Designing an antibody Fv against Drosophila cuticular protein 47Eg

The site on cuticular protein 47Eg from Drosophila melanogaster poses a mixed chemical problem. It consists mostly of strands, where charged and amide side chains lie among glycines, alanines and hydrophobic patches. A binder has to cover the nonpolar surface while finding partners for the polar groups it buries.

Target sequence: NEDANVLRAEQQVNVDGFAYAVELDNSVNVQQKGDLNGEEWVVKGSQSWTSPENVPVSIQYIADANGYQVVSANPPLPTPPPIPEAIQRSLEYIAAHPPSQ

Starting Fv: VH: QVQLVQSGAEVKKPGSSVKVSCKASGGTDSEYATHWVRQAPGQGLEWMGEIIPALGYTDYNQRFKGRVTITADESTSTAYMELSSLRSEDTAVYYCARGPFLFIAPDGDIWGQGTLVTVSS VL: DIVMTQTPLSLSVTPGQPASISCRSSQSLYFIFLKDTLHWYLQKPGQSPQLLIYELSQRASGVPDRFSGSGSGTDFTLKISRVEAEDVGVYYCMQDLLLPPTFGQGTKLEIK

Predicted complex (target, then binder):
């Protein structure tokens, strides 16, 4: 899957928010938006893909100063999911663009 | 099928606070966000904030952040919105709405009946 | 905040005739997977708002096919192909791409 091609990619960036989406041709879909909640960034998003067993998987999540939290998952997750790379990149963006104060 | 029932109308004096409840019935709502939206008389709709009770997560429209507090009690399936330091401009119908996660969009199309709060001197 | 501007603010329509309501956002709502972050609500007299069109063009459950939504970027349109008496109320567009979600100021539809 590391050879997947980007089918669609888009981002919008404003002073107090961003939206980001990527679709790969291997069924990976990532959508997220970030907003300032007071002085801290909050990232909300969804991620979906088809498992090697051909099962659709989806996860909705929040990432903030308290870390990464799964809001919902289908099918239900037996263990905490790893932090998606897209969230890691969003955390790097937030660190480079601290809330204006 | 989930229904949202809100607390009754209230009349308040300027400077006081109000707490409106929103109780869900008729279903399981383990993975949901509750949103609060208000509508001043003859005016449009204004989003106030949200809570995801399972995570203890809240987010507020910065226009209200200093005055609004949103909480939830999962054991009673009830969300609460408290608005403090009331002004006459806060006279409005306050609605709760529920749905999964991200926004008010299609998953938030379960609305309470609205609660009129009148602030008068 | 993203400002949503509706036109017209008031609309008087003869039954059976078409109606069209425009909504313009102060910045682009186009986003490949979230391009459908524009929604329409109807608030009938004395009622709570109800979802009419979600994700730009999808009709909510129970909404007649005479309602349709379209648009892209900053310009969006709700169309009613044949207005009926039950369609009276105030129509709102709403964006939920960025916080805070914001509504247009509303378009009141009346039957003349």
């Amino acid at each position: 899957n590391e050879d997947a091609n980007v089918l669609r990619a888009e981002q919008q960036v404003n002073v107090d928010g961003f939206a980001y989406a990527v679709e790969l041709d291997n069924s990976v879909n990532v959508q997220q938006k970030g907003d300032l909640n007071g002085e801290e960034w909050v990232v909300k998003g969804s991620q979906s893909w088809t498992s090697p067993e051909n099962v659709p998987v989806s996860i909705q999540y929040i990432a903030d100063a308290n870390g990464y939290q799964v809001v919902s998952a289908n099918p239900p997750l037996p263990t905490p999911p790893p932090i998606p790379e897209a969230i890691q990149r969003s955390l790097e963006y937030i660190a480079a663009h601290p809330p204006s104060q | 099928q989930v229904q949202l029932v809100q607390s009754g109308a209230e009349v308040k004096k300027p400077g006081s606070s109000v707490k409106v409840s929103c109780k869900a019935s008729g279903g399981t709502d383990s993975e949901y966000a509750t949103h609060w939206v208000r509508q001043a008389p003859g005016q449009g709709l204004e989003w106030m904030g949200e809570i995801i009770p399972a995570l203890g997560y809240t987010d507020y429209n910065q226009r209200f952040k200093g005055r609004v507090t949103i909480t939830a009690d999962e054991s009673t399936s009830t969300a609460y919105m408290e608005l403090s330091s009331l002004r006459s401009e806060d006279t409005a119908v306050y609605y709760c709405a529920r749905g999964p996660f991200l926004f008010i969009a299609p998953d938030g199309d379960i609305w309470g009946q609205g609660t009129l709060v009148t602030v008068s001197s | 905040d993203i400002v949503m501007t509706q036109t017209p603010l008031s609309l008087s329509v003869t039954p059976g005739q078409p109606a069209s309501i425009s909504c313009r956002s102060s910045q682009s709502l186009y986003f490949i997977f979230l391009k459908d972050t524009l929604h329409w609500y109807l608030q009938k007299p004395g009622q709570s708002p109800q979802l009419l069109i979600y994700e730009l063009s999808q009709r909510a459950s129970g909404v007649p096919d005479r309602f349709s939504g379209s648009g892209s970027g900053t310009d969006f349109t709700l169309k009613i192909s044949r207005v009926e008496a039950e369609d009276v109320g105030v129509y709102y567009c709403m964006q939920d791409l960025l916080l805070p979600p914001t509504f247009g100021q509303g378009t009141k539809l009346e039957i003349k």

Nothing here is measured in a lab: the structures are predicted, and each outcome is the model's judgement of the interface. Numbering runs sequentially along each chain, with no antibody scheme. Binder residues are marked heavy or light, and unmarked ones are the target's.

At the start, the heavy loops gather around K44, I62 and V71, while the light loops cover the strands bearing E10, A19 and Q31. Each mutant is built on the best design so far, the incumbent, and compared with it.

1. Heavy L55V/F103L with light F31L increases predicted affinity and becomes the incumbent. All three side chains shrink. Heavy V55 in CDR-H2 still rests on Q69 and V71, heavy L103 in CDR-H3 gives up K33, and light L31 in CDR-L1 keeps E10, Q11 and A19 but leaves Y20 and A21. Elsewhere, light Q27 gains a hydrogen bond to Q12 and heavy D59 loses its salt bridge to K44. These contacts do not explain the gain, and no single mutation can take the credit.

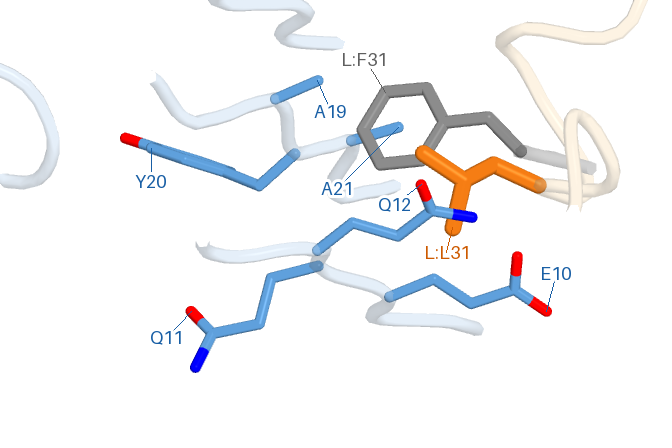
Light F31L near E10, Q11, A19, Y20 and A21, with the old side chain gray, the new one orange and target residues blue. Only one of the repeated predictions is pictured each time, with dashes for its possible hydrogen bonds; the text follows the consensus of the predictions, so the two can differ.

2. Heavy D59K/L103T with light L98W leaves predicted affinity about level, so the incumbent stays. The tryptophan in CDR-L3 extends beyond G17 and F18 to Q12 and N14, heavy K59 hydrogen-bonds to N37, and heavy 103 remains unengaged. Losses may offset this, since heavy T58 drops its backbone bond to N37 and heavy F101 leaves V71.

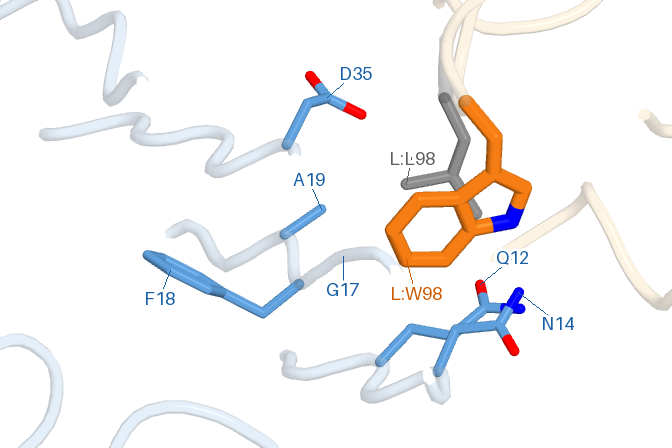
Light L98W with Q12, N14, G17, F18 and D35.

3. Light L29S is predicted to be tolerated, with no gain to carry forward. Neither side chain makes a lasting target contact from this CDR-L1 position. The pose nevertheless shifts, bringing heavy L103 against Q32, K33 and K44 and taking heavy F101 off I62.

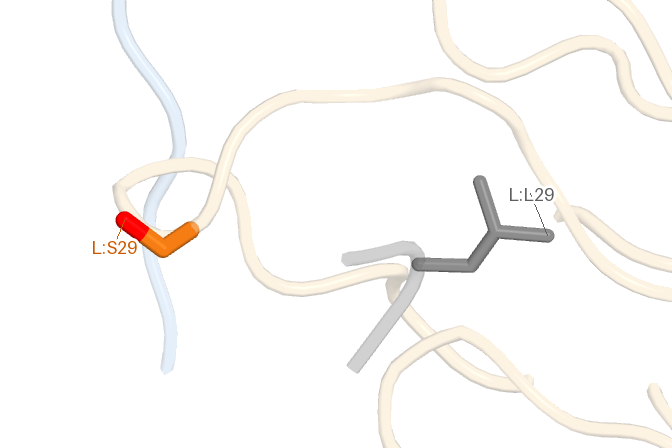
Light L29S, with the old binder laid onto the new pose and no target residue near enough to draw.

4. Light L34Y comes out behind in the prediction and is dropped. Tyrosine sits against Q31 just as the CDR-L1 leucine does, so the local contact offers no explanation. The cost may lie farther away, where heavy F101 loses Y61 and I62.

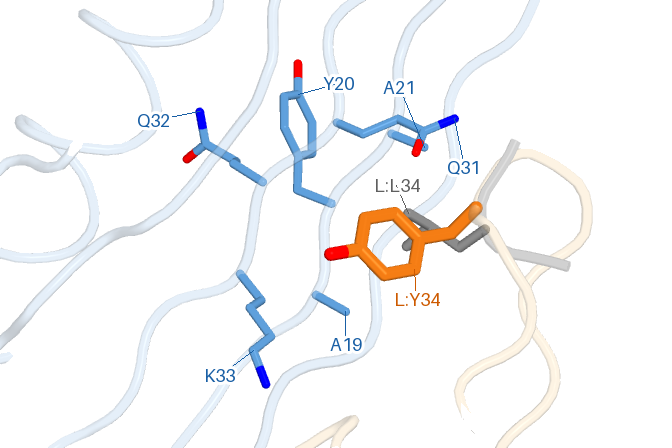
Light L34Y beside A19, Y20, A21, Q31, Q32 and K33.

5. Light I32T makes little difference to predicted binding and is not kept. Threonine trades the contact with R8 for one with A21 and preserves the backbone hydrogen bond to E10. A main-chain bond needs no particular side chain, which may explain the tolerance.

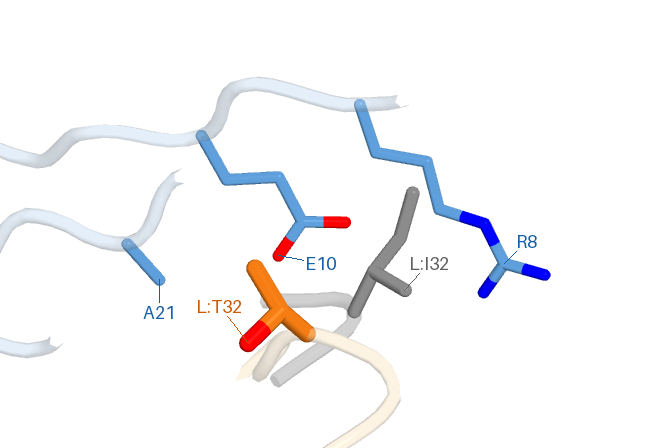
Light I32T with R8, E10 and A21.

6. Heavy Y57Q/D59Q with light Y30H ties in the prediction, and the incumbent stands. In CDR-H2, heavy Q57 retains I62 but lacks the ring's contacts with V42 and K44. New hydrogen bonds may compensate: heavy Q59 turns from N37 to bond with K44, and light H30 makes a backbone bond to Q12, which the tyrosine only grazes.

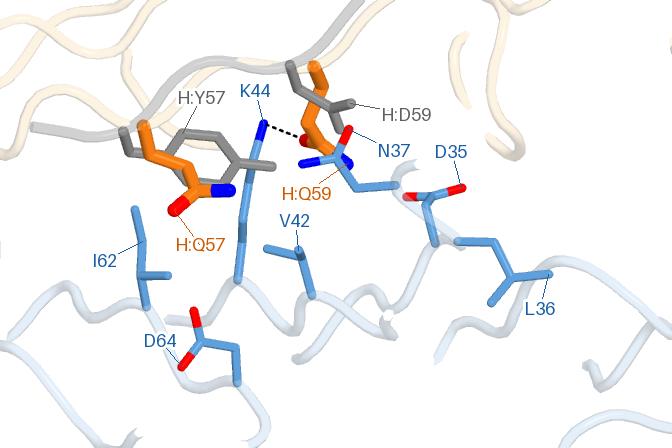
Heavy Y57Q/D59Q near N37, V42, K44, I62 and D64.

7. Heavy Y57H is predicted to boost binding slightly and is adopted. The smaller ring keeps V42 and I62, comes off K44 and hydrogen-bonds to D64. Heavy D59 also regains its salt bridge to K44 and bonds to N37. Histidine plausibly suits this border between a hydrophobic patch and an acid because it offers both a flat face and a hydrogen-bond donor.

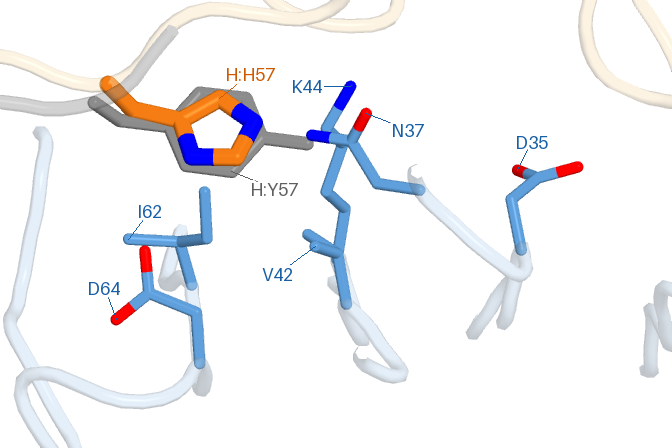
Heavy Y57H among V42, K44, I62 and D64.

8. Heavy V55H is less likely to bind, by the model, so valine stays. Valine lies against Q69 and V71, whereas the mutant cannot be placed reliably enough to read its contacts. Since leucine also fits here, a reasonable inference is that the spot prefers an aliphatic group to a polar ring.

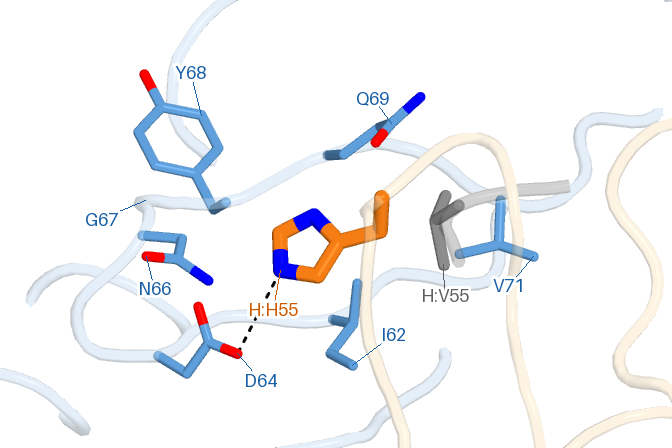
Heavy V55H with I62, D64, Q69 and V71.

9. With heavy L102S, predicted affinity decreases, and the mutation is discarded. The CDR-H3 leucine lies over K44 and G45, while serine finds no lasting partner. A lysine's hydrocarbon stem and the exposed backbone at a glycine both offer surface for a nonpolar group, and serine is probably too short and polar to cover it.

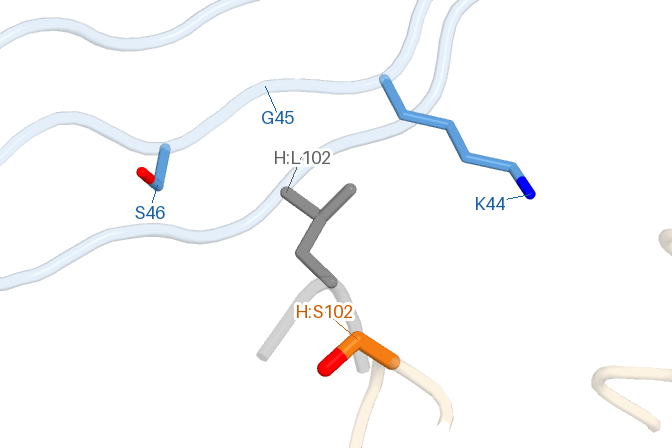
Heavy L102S beside K44, G45 and S46.

10. Heavy E31N/I52V/F101L comes out even in the prediction and is set aside. Heavy N31 in CDR-H1 leaves S72 and just brushes V71, while heavy V52 loses the isoleucine's faint touch on V71. Heavy L101 keeps V71 but gives up K44, Q60 and Y61. New contacts may make up the difference, as heavy L102 reaches Q60 and heavy Y60 and heavy Q62 engage N37.

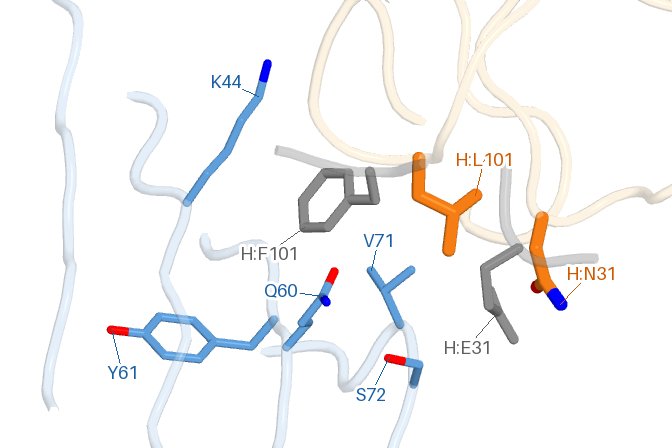
Heavy E31N/F101L with K44, Q60, Y61, V71 and S72.

11. Light L34Y, now on the incumbent carrying heavy H57, is predicted to be neutral and is not retained. Like leucine here, tyrosine touches A21 and Q31, and it adds R8 and hydrogen bonds to the backbone of V22 and E23. Meanwhile light L31 and light I32 lose their packing against E10. The contrast with mutant 4 suggests that this mutation's effect depends on its background.

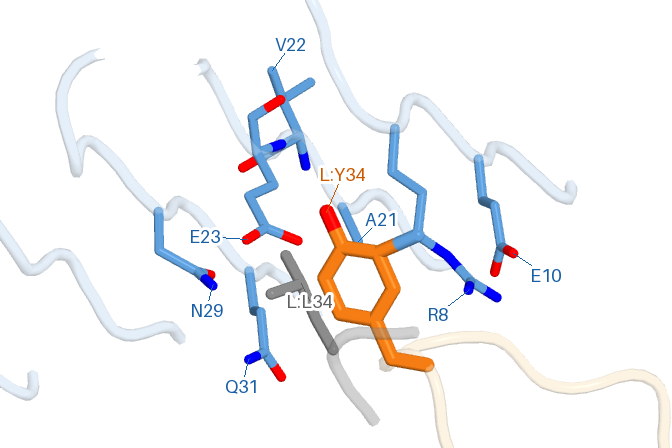
Light L34Y near R8, A21, V22, E23 and Q31.

12. Light S28T leaves predicted binding essentially unchanged, so serine remains. Both residues make the same backbone hydrogen bond from CDR-L1 to Q12, and the extra methyl group finds no contact of its own.

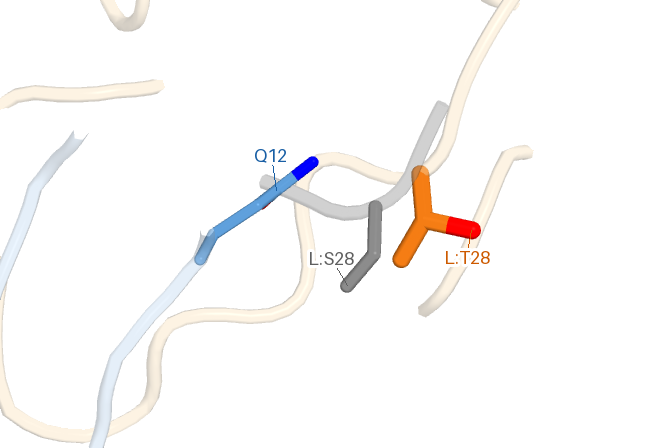
Light S28T beside Q12.

13. Light F33K is about as likely to bind as the incumbent, by the model, and is passed over. The CDR-L1 phenylalanine leans on R8 and E23, whereas lysine only skims E10 and forms no salt bridge. Light L34 picks up R8, perhaps covering for the missing ring.

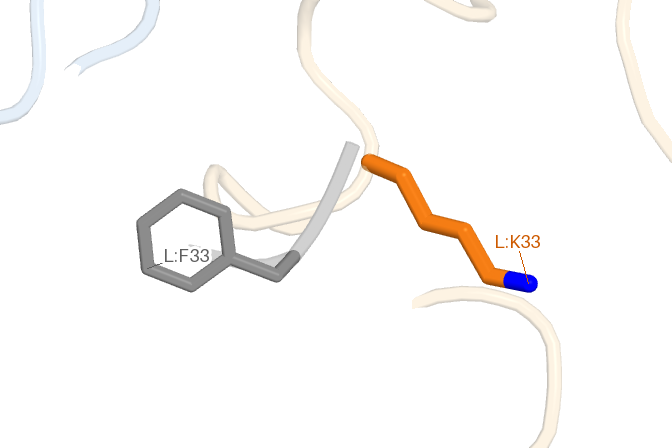
Light F33K, with the old binder superimposed on the new pose and no target residue within drawing range.

14. Light L34F comes out slightly ahead in the prediction and joins the incumbent. Leucine contacts A21, E23 and Q31, yet phenylalanine has no consistent partner in this model, so its own contacts do not explain the result. The benefit may be indirect, as light Y30 settles against Q12 and light I32 against A19.

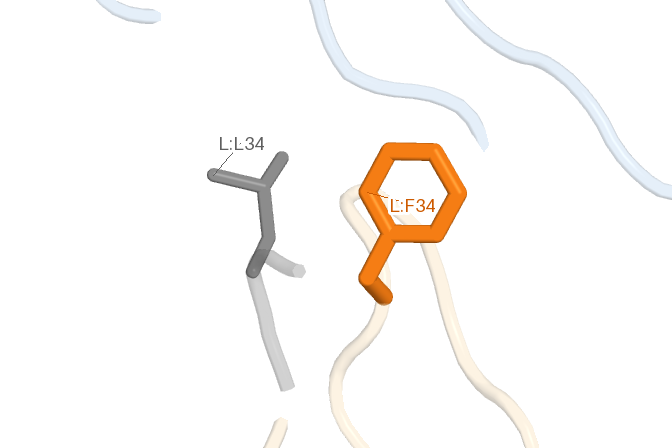
Light L34F, with the old binder overlaid on the new pose and no target residue close enough to show.

15. Light L98H is predicted to be advantageous and is carried forward. Leucine scarcely reaches D35, while histidine hydrogen-bonds to Q12 and D35 and nestles against G17 and F18. Light F34 also gains Q31. The tryptophan of mutant 2 covers G17 and F18 without those bonds, which hints that polar pairing matters more than bulk, although that mutant carries other mutations too.

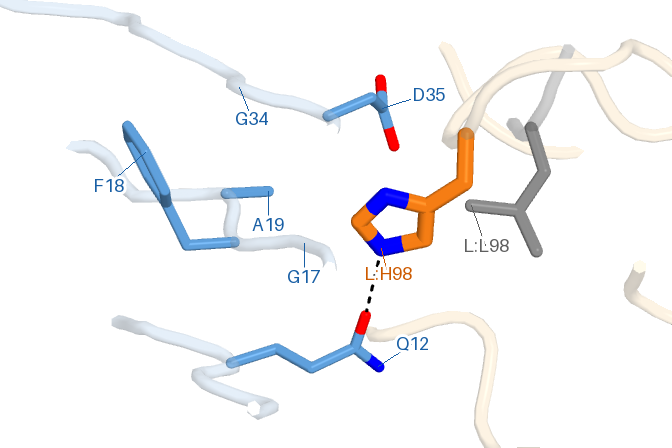
Light L98H among Q12, G17, F18 and D35.

16. Heavy A54T/A105T increases predicted affinity slightly, and both mutations are kept. Neither alanine engages the target. Heavy T54 in CDR-H2 now grazes V71, while heavy T105 in CDR-H3 still has no regular contact. So small a change hardly explains the gain, and the two effects cannot be separated.

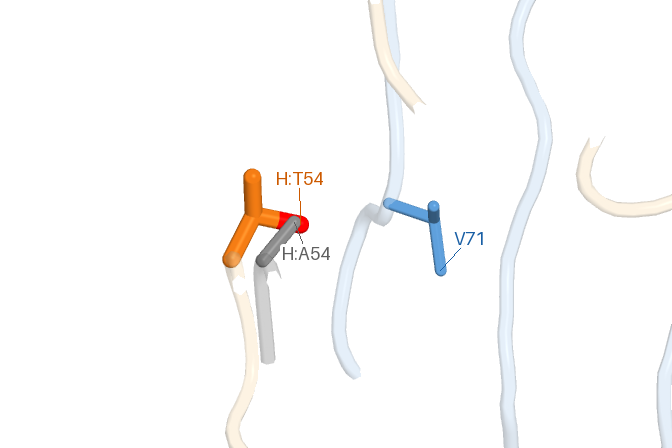
Heavy A54T next to V71.

The best design overall is mutant 16, carrying heavy A54T/L55V/Y57H/F103L/A105T and light F31L/L34F/L98H. It comes out far ahead of the start in the prediction, with moderate confidence in its modelled interface.

Final Fv: VH: QVQLVQSGAEVKKPGSSVKVSCKASGGTDSEYATHWVRQAPGQGLEWMGEIIPTVGHTDYNQRFKGRVTITADESTSTAYMELSSLRSEDTAVYYCARGPFLLITPDGDIWGQGTLVTVSS VL: DIVMTQTPLSLSVTPGQPASISCRSSQSLYLIFFKDTLHWYLQKPGQSPQLLIYELSQRASGVPDRFSGSGSGTDFTLKISRVEAEDVGVYYCMQDLHLPPTFGQGTKLEIK

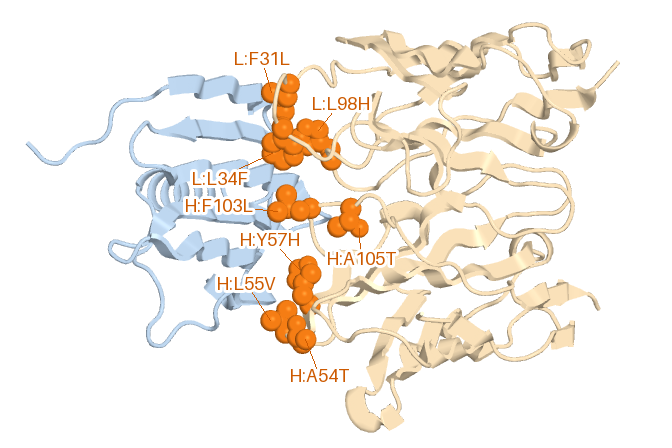
The final complex, with the target pale blue, the binder pale orange and side chains that differ from the start as orange spheres.

On the heavy side, the predictions favor nonpolar cover with polar partners at its edges. That means an aliphatic residue at heavy 55 against Q69 and V71, leucine at heavy 102 over G45, and histidine at heavy 57 linking V42 and I62 to D64. Heavy E50 and heavy D59 pair with K44, and heavy F101 spans K44, Q60, Y61, I62 and V71, although heavy 59 and 101 both accept substitutes in combined mutants.

On the light side, the predictions favor histidine at light 98 between Q12 and D35, the clearest gain from a single mutation. Phenylalanine is modestly preferred at light 34, and in the final model it lies across A19, Y20 and Q31 to K33. Much of the remaining interface uses backbone hydrogen bonds to E10, Q12, Q31, K33 and D35, and light 28, 32 and 33 each tolerate the replacement tried.

The changes to avoid, by the model, are histidine at heavy 55, serine at heavy 102 and tyrosine at light 34, which is neutral at best. Extra contacts at one position are no guarantee of better predicted binding, because other residues often lose theirs in exchange.